# A nanobody against a YCII-related domain

The target is a YCII-related domain-containing protein from Alphaproteobacteria: MSVINTHHTNEMLRKDLYVIFTRPVAPREKIMELLPKHLERQVELEKQGILFAAGPMEPQENDKPRTGMIIIRADSFEDAHAIAMEDPLHAAGLREFDIWNWSMNEGSFTVTISYSNQSAAIK

The starting binder is a nanobody (VHH): EVQLVESGGGVVQPGGSLRLSCAASGFTGNLDYLYWYRQAAGIERELIASITRSGNARYVDSVKGRFTISRDNSENTMYLQMNSLRAEDTGLYYCATSLRRGGRYLAVWGQGTLVTVSS

Predicted structure:
């Protein structure tokens, strides 16, 4: 009937990642001028295997600014901070950020490979 | 308010050396992170070196072995020793920090000092 798999925290993934929370501190017009360079850097970080995931966060309340979350593979807070400062938006002082060390312990995603059309889908 | 002032730029021949300084003022305590950036004409600024409060240094590949970043916490001053200079090192050199307020970081820049490598 119901068999519940249990495990201790020490047996979980416990992948250490660094989460950069970023938010605007300058007019949108100035941010938009550098946005293409920011996006180019994000793709470069992905190609280097540094970028784990990133994207905008929409607040529940419409009168709050859109913010962002950038999750990276780094060896320390110092390394993560240097990587964050290479972001053109941070370097130009148009956005401010804070950094958290995040232990990714549990969760899952699924990749489905379909033979009939040779496709992959992430769920 | 925190201010960063660079000095030590100038004209030097290829193979020569320069030492840049960055003096920080307008704050209490020591800054956690200090950076050197450079900007060649027509190119966006690039981070070339960083150093932490404890002295851990990082460099981009193009300057490793030629440049040395250091800091003197008692004087709130950061240095960049540049050896074996090349024409491609020509540019405006900025020091920068990331100020922490309420757990958040915001960049602060100096005005820059010009380095010209030419015969």
């Amino acid at each position: 009937m119901s068999v519940i798999n249990t495990h201790h925290t020490n047996e979980m993934l416990r992948k250490d990642l660094y989460v950069i929370f970023t938010r605007p501190v300058a007019p949108r017009e100035k941010i938009m001028e550098l946005l293409p360079k920011h996006l180019e850097r994000q793709v470069e970080l992905e190609k280097q295997g540094i970028l784990f995931a990133a994207g905008p966060m929409e607040p529940q309340e419409n009168d709050k600014p859109r913010t962002g979350m950038i999750i990276i593979r780094a060896d320390s807070f110092e390394d993560a901070h240097a990587i964050a400062m290479e972001d053109p938006l941070h370097a130009a002082g148009l956005r401010e950020f804070d950094i958290w060390n995040w232990s990714m312990n549990e969760g899952s995603f699924t990749v489905t490979i379909s033979y009939s059309n040779q496709s992959a889908a992430i769920k | 308010e925190v201010q960063l002032v660079e000095s030590g730029g100038g004209v030097v021949q290829p193979g020569g050396s320069l030492r840049l300084s960055c003096a920080a003022s307008g704050f209490t305590g020591n800054l956690d992170y200090l950076y050197w950036y450079r900007q060649a004409a027509g190119i966006e600024r690039e981070l070339i070196a960083s150093i932490t409060r404890s002295g851990n240094a990082r460099y981009v590949d193009s300057v490793k072995g030629r440049f040395t970043i250091s800091r003197d916490n008692s004087e709130n001053t950061m240095y960049l020793q540049m050896n074996s200079l090349r024409a491609e090192d020509t540019g405006l050199y900025y020091c920068a920090t990331s100020l922490r307020r309420g757990g958040r970081y915001l960049a602060v820049w100096g005005q820059g000092t010009l380095v010209t490598v030419s015969s």

The target site includes loop residue Ser76, a helical stretch from Phe77 to Ala91, and strand residues Arg23, Glu96, Phe97 and Asp98. Numbering is sequential along each chain, with no antibody scheme applied. Every structure and binding effect here is computed rather than measured. Each trial edits the baseline, meaning the best design so far.

## The CDR3 loop

Q: What is the expected outcome of Ser98→Ala/Tyr105→Arg relative to the starting design?

A: Binding is likely impaired. Neither design can be placed reliably on the target, so contacts cannot explain the decline. Both edits are dropped.

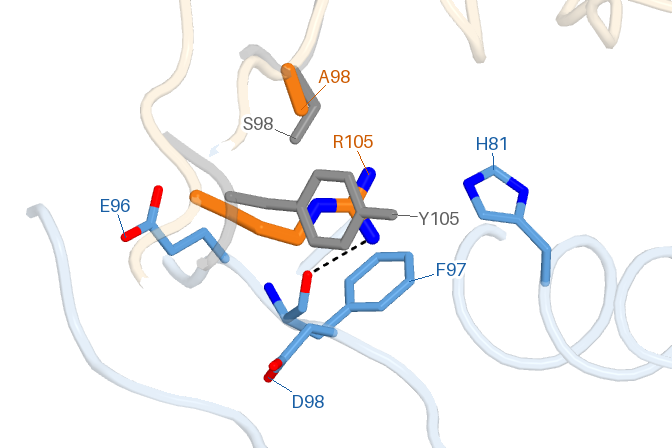
Ser98→Ala/Tyr105→Arg, with the old binder laid onto the new pose, shows old side chains in gray, new ones in orange, and target His81, Glu96, Phe97 and Asp98 in blue. Each close-up shows one of several predicted models, with close polar atoms joined by dashes; the text goes by what most predictions agree on, which may be fewer bonds.

Q: Does Leu106→Arg compromise binding?

A: No, it is predicted to strengthen it. A credible pose appears, with Arg106 against target Val25. Arginine's long stem can still make nonpolar contact, and its charge may suit this acidic site, although no salt bridge is modelled. Arg106 joins the baseline.

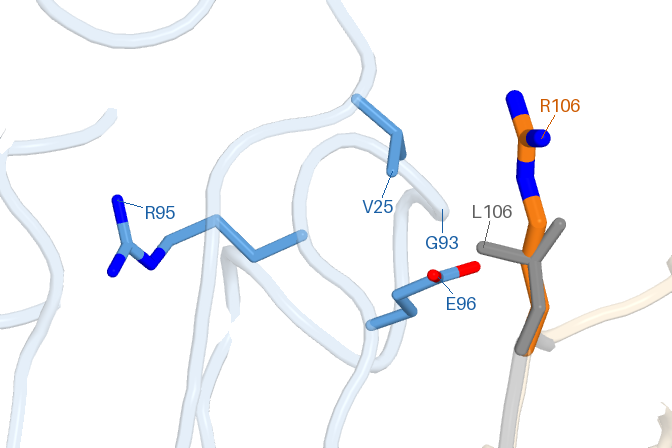
Leu106→Arg is shown with target Val25, Gly93, Arg95 and Glu96.

## CDR1 and CDR3 around target His81

Q: Claim: Tyr33→Ile, in CDR1, makes a better binder than the baseline. Agree or disagree?

A: Disagree; predicted binding is far worse. Tyr33 rests on target Glu78 and His81, whereas the isoleucine variant has no dependable pose. A shorter, branched side chain probably cannot replace the ring's broad face. Tyr33 stays.

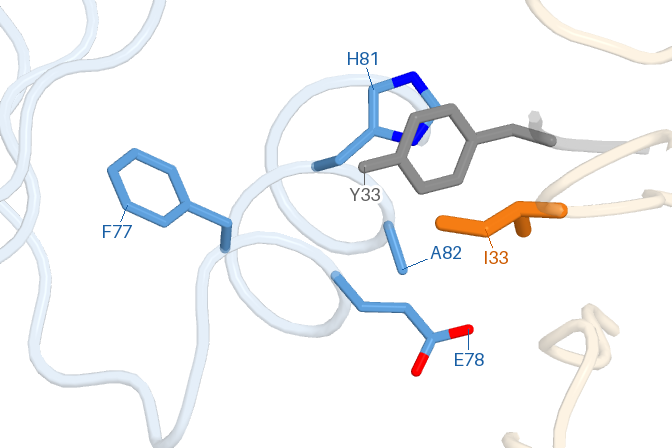
Tyr33→Ile is shown with target Phe77, Glu78, His81 and Ala82.

Q: Is binding up, down or flat after Ser98→Tyr/Arg106→Gly?

A: Sharply down in the prediction, and the pose becomes uncertain. The binder's Ser98 hydrogen-bonds to target His81 and touches target Met85, where tyrosine may be too bulky. Glycine removes the side chain that meets target Val25 and may loosen CDR3. Either edit could be responsible, and neither is kept.

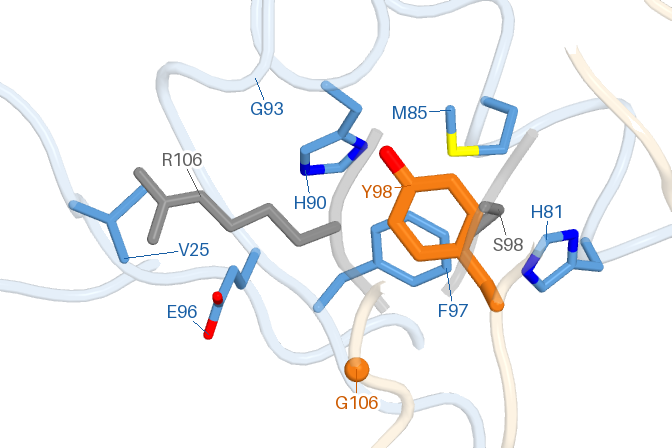
Ser98→Tyr/Arg106→Gly is shown with target residues including Val25, His81 and Met85.

## The loops facing the target's helix and strand

Q: What is the expected outcome of Arg58→Lys/Tyr105→Asn?

A: Binding is likely much improved. In CDR2, Arg58 forms salt bridges with target Asp79 and Glu86 and touches target Ala82. Lys58 instead pairs with target Glu78 and Asp79 and hydrogen-bonds to target Ser76. In CDR3, Asn105 preserves tyrosine's contacts with target His81 and Phe97, including a backbone-to-backbone hydrogen bond to the latter.

Elsewhere, the binder's Tyr33 gains target Phe77, its Tyr35 moves from target His81 to Glu78, and its Tyr37 loses a hydrogen bond to the backbone of target Met85. The nanobody seems to settle more snugly around the start of the helix, though this trial cannot divide the credit. Both edits enter the baseline.

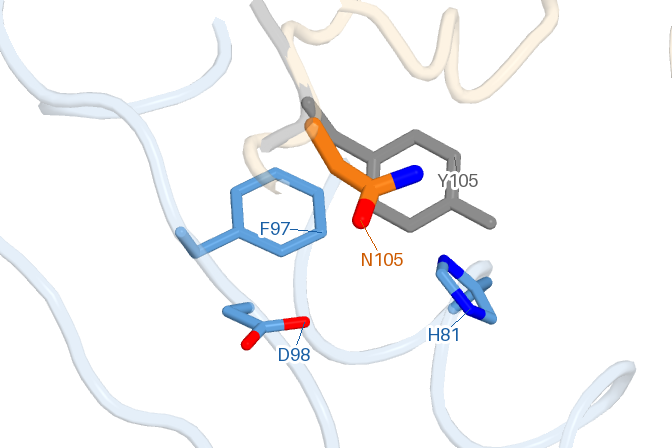
Tyr105→Asn is shown with target His81, Phe97 and Asp98.

Q: Does Tyr35→Gly/Lys58→Glu compromise binding?

A: Yes, predicted binding suffers badly, and no reliable pose remains. Glycine removes a side chain that lies across target Glu78, Ala82 and Met85 and hydrogen-bonds to the backbone of that glutamate. Glu58 would also face target Glu78 and Asp79 with a like charge. Lost packing and repulsion are both plausible causes, and the pair is dropped.

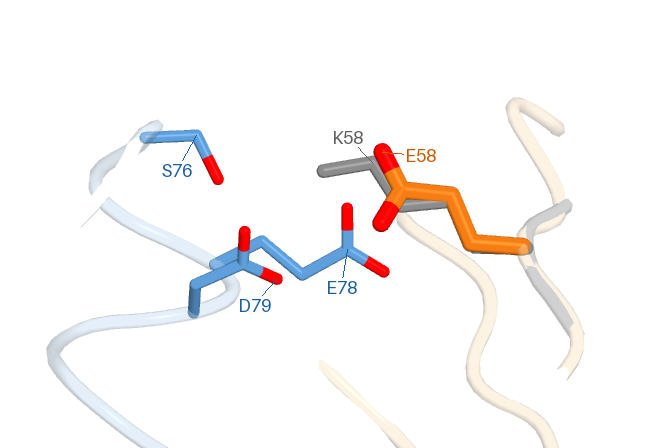
Lys58→Glu, laid onto the earlier design's pose, is shown with target Ser76, Glu78 and Asp79.

Q: Claim: Tyr33→Asp/Lys58→Arg improves on the baseline. Agree or disagree?

A: Disagree; it is expected to bind far worse, with no settled pose. Aspartate replaces the ring covering target Phe77, Glu78 and His81 with a charge that this acidic patch probably repels. The effect of restoring Arg58 cannot be separated from that. Neither edit is kept.

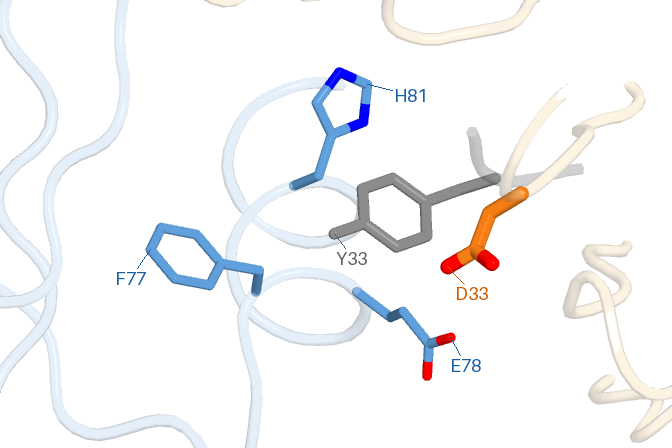
Tyr33→Asp is shown with target Phe77, Glu78 and His81.

Q: Up, down or flat after Tyr33→Val/Arg106→Leu?

A: Computed binding is far down, and the pose is unresolved. Valine removes the ring from the target helix, while leucine removes a positive charge that only grazes target Glu96 and Phe97. Both losses may matter. The baseline stands.

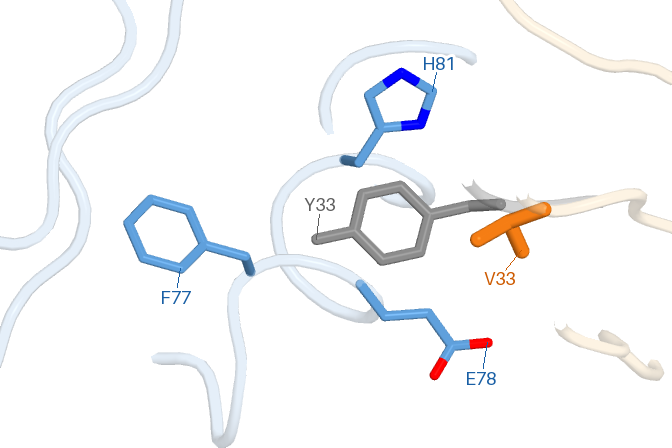
Tyr33→Val is shown with target Phe77, Glu78 and His81.

Q: What is the expected outcome of Tyr33→Val/Asn105→Tyr?

A: Binding is likely much impaired, again without a trustworthy pose. The same ring is lost, and a bulkier residue returns to the position beside target His81 and Phe97. This pair alone cannot show which matters more, and it is discarded.

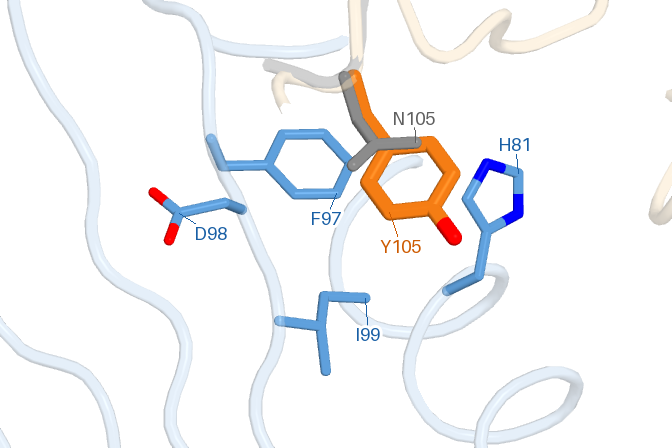
Asn105→Tyr is shown with target His81, Phe97, Asp98 and Ile99.

Q: Does Tyr33→Val by itself compromise binding?

A: Yes, predicted binding is weaker, although a pose survives. Val33 touches target Glu78 but no longer reaches target Phe77 or His81. The binder's Ser50 and Tyr37 lose their hydrogen bonds to target Glu78 and Glu86, respectively. New contacts with target Met85 and the backbone of target Phe97 apparently do not compensate, so Tyr33 stays.

This loss is milder than in the two preceding trials. That suggests Arg106 and Asn105 each help, at least when position 33 is valine.

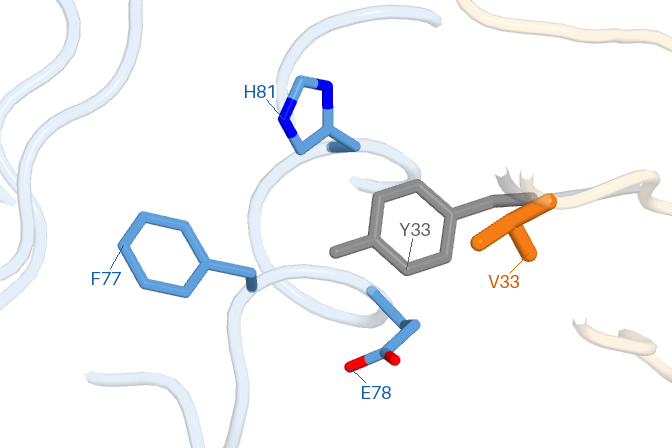
Tyr33→Val is shown with target Phe77, Glu78 and His81.

## CDR3 along the target's strands

Q: Claim: Arg104→Lys makes a better binder. Agree or disagree?

A: Disagree; it is predicted to be about equal. Both side chains lie against target Arg23, so the meeting of positive charges persists. Lysine also touches target Glu96, with no evident benefit. The baseline keeps Arg104.

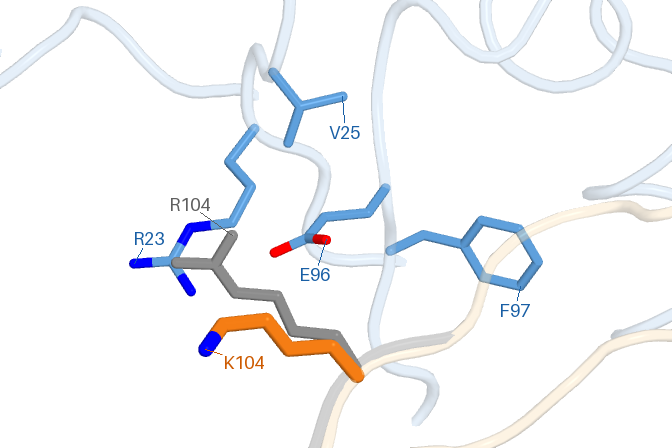
Arg104→Lys is shown with target Arg23, Val25, Glu96 and Phe97.

Q: Up, down or flat after Thr52→Ser/Asn105→Tyr?

A: Down, as modelled. Local contacts explain little: either residue at CDR2 position 52 just brushes target Glu78, and Tyr105 keeps asparagine's partners. Farther away, the binder's Tyr33 loses target Phe77, and its Arg100 loses a salt bridge to target Asp98. Tyr33 also lacks that contact in the earlier baseline carrying Tyr105, so the larger residue may shift the binder, though Ser52 could contribute. Both edits are dropped.

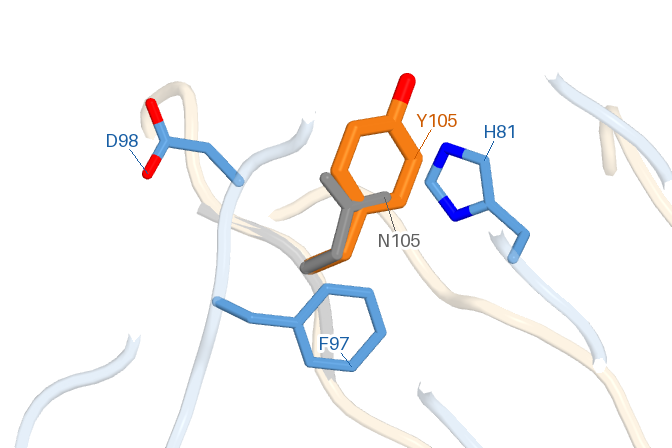
Asn105→Tyr is shown with target His81, Phe97 and Asp98.

Q: What is the expected outcome of Tyr33→Leu/Gly103→Ile?

A: Binding is likely far weaker, and the binder cannot be placed with confidence. Leucine is hydrophobic but lacks tyrosine's flat ring. Gly103 only skims target Asp98, yet isoleucine there may crowd the strand or restrict the loop. The causes cannot be separated, and neither edit is kept.

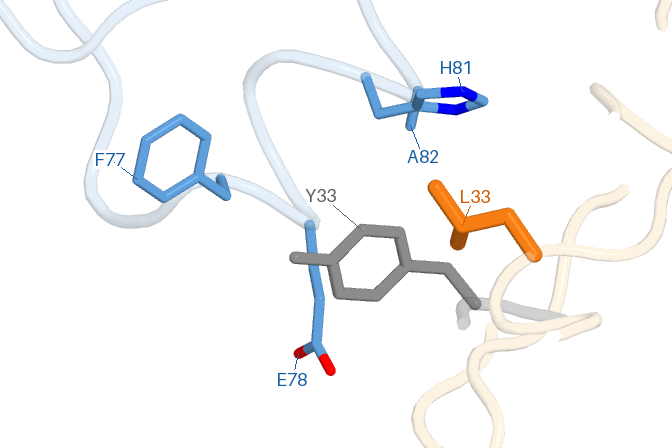
Tyr33→Leu is shown with target Phe77, Glu78, His81 and Ala82.

Q: Does Arg104→Met/Ala107→Thr compromise binding?

A: Yes, severely, according to the prediction. Locally it looks attractive: Met104 removes the like charge beside target Arg23 and adds contact with target Glu96, Phe97 and Asp98. Thr107 retains alanine's contact with target Met85 and hydrogen-bonds to the backbone of target His90. The binder's framework gains contacts too.

However, its Tyr33 loses target Phe77 and its Tyr35 loses target Glu78. The gains seem to come at the cost of a more valuable grip on the helix. The baseline is unchanged.

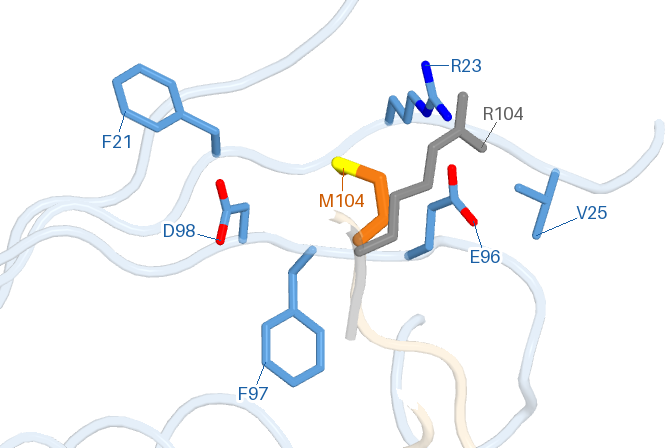
Arg104→Met is shown with target residues including Arg23, Glu96, Phe97 and Asp98.

## CDR1 beside target Phe77 and Glu78

Q: Claim: Tyr33→Ser improves on the baseline. Agree or disagree?

A: Disagree; modelled binding is far worse, with no convincing pose. Serine keeps a hydroxyl but is probably too short to span target Phe77, Glu78 and His81, which points again to the ring. The edit is dropped.

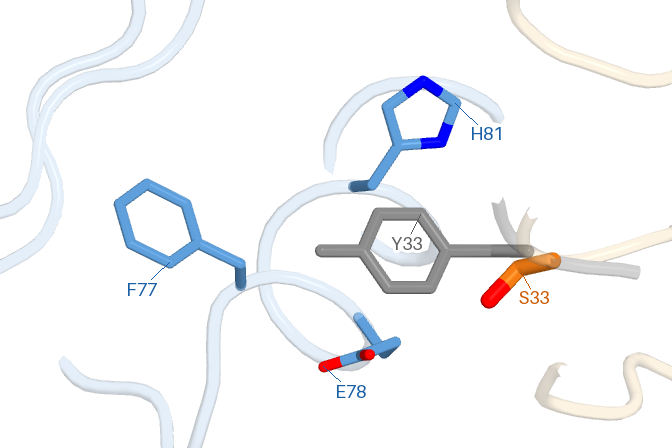
Tyr33→Ser is shown with target Phe77, Glu78 and His81.

Q: Up, down or flat after Tyr33→Lys?

A: Steeply down in the prediction. Lysine could in principle pair with target Glu78, but no reliable pose emerges. Opposite charge appears to be no substitute for aromatic packing here, and Tyr33 stays.

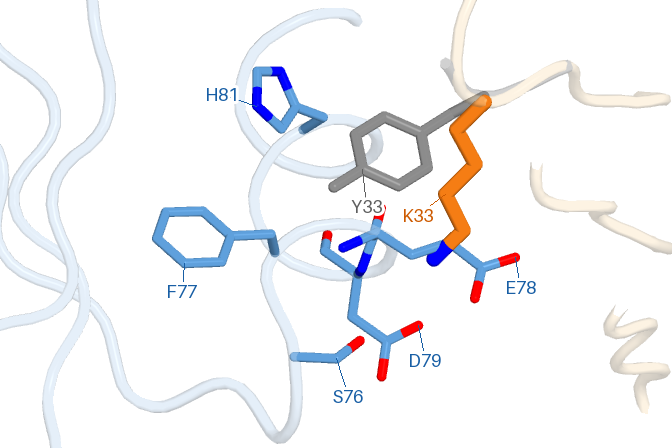
Tyr33→Lys, laid onto the earlier design's pose, is shown with target Ser76, Phe77, Glu78, Asp79 and His81.

## The whole interface

The best design carries Arg58→Lys/Tyr105→Asn/Leu106→Arg and is predicted to bind far better than the start, with a confidently modelled interface: EVQLVESGGGVVQPGGSLRLSCAASGFTGNLDYLYWYRQAAGIERELIASITRSGNAKYVDSVKGRFTISRDNSENTMYLQMNSLRAEDTGLYYCATSLRRGGRNRAVWGQGTLVTVSS

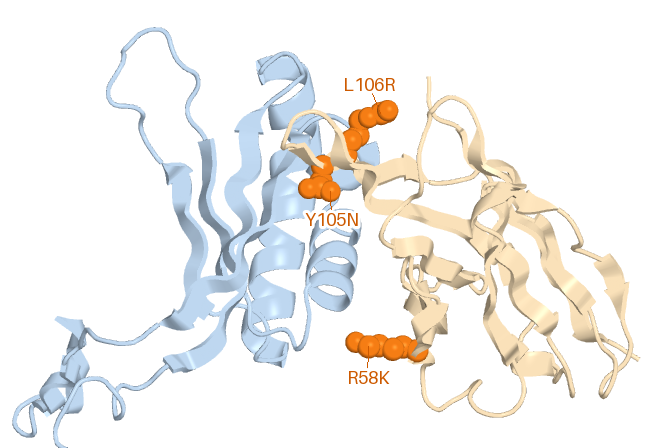
The final complex shows the target in pale blue, the binder in pale orange, and side chains that differ from the start as orange spheres.

The predictions favor a binder that grips the helix around target Phe77, Glu78 and His81. The binder's Tyr33 has the clearest support, since isoleucine, valine, serine and lysine each fare worse alone. Its Tyr35 adds aromatic packing, its Ser50 and Tyr37 hydrogen-bond to target glutamates, and its Lys58 brings positive charge to target Glu78 and Asp79.

In CDR3, the favored design has small Ser98 and Ala107 against target Met85, with framework Trp109 alongside. Compact Asn105 pairs its backbone with target Phe97, and Arg100 bridges to target Asp98. Arginine is preferred to leucine at binder position 106, though its slight contacts do not explain why, and position 104 accepts arginine or lysine.

The predictions argue against removing the Tyr33 ring. With less certainty, because the evidence comes from paired edits, they also disfavor acidic residues facing target Glu78, added bulk at CDR3's small residues, and new contacts gained at the expense of CDR1's hold on the helix.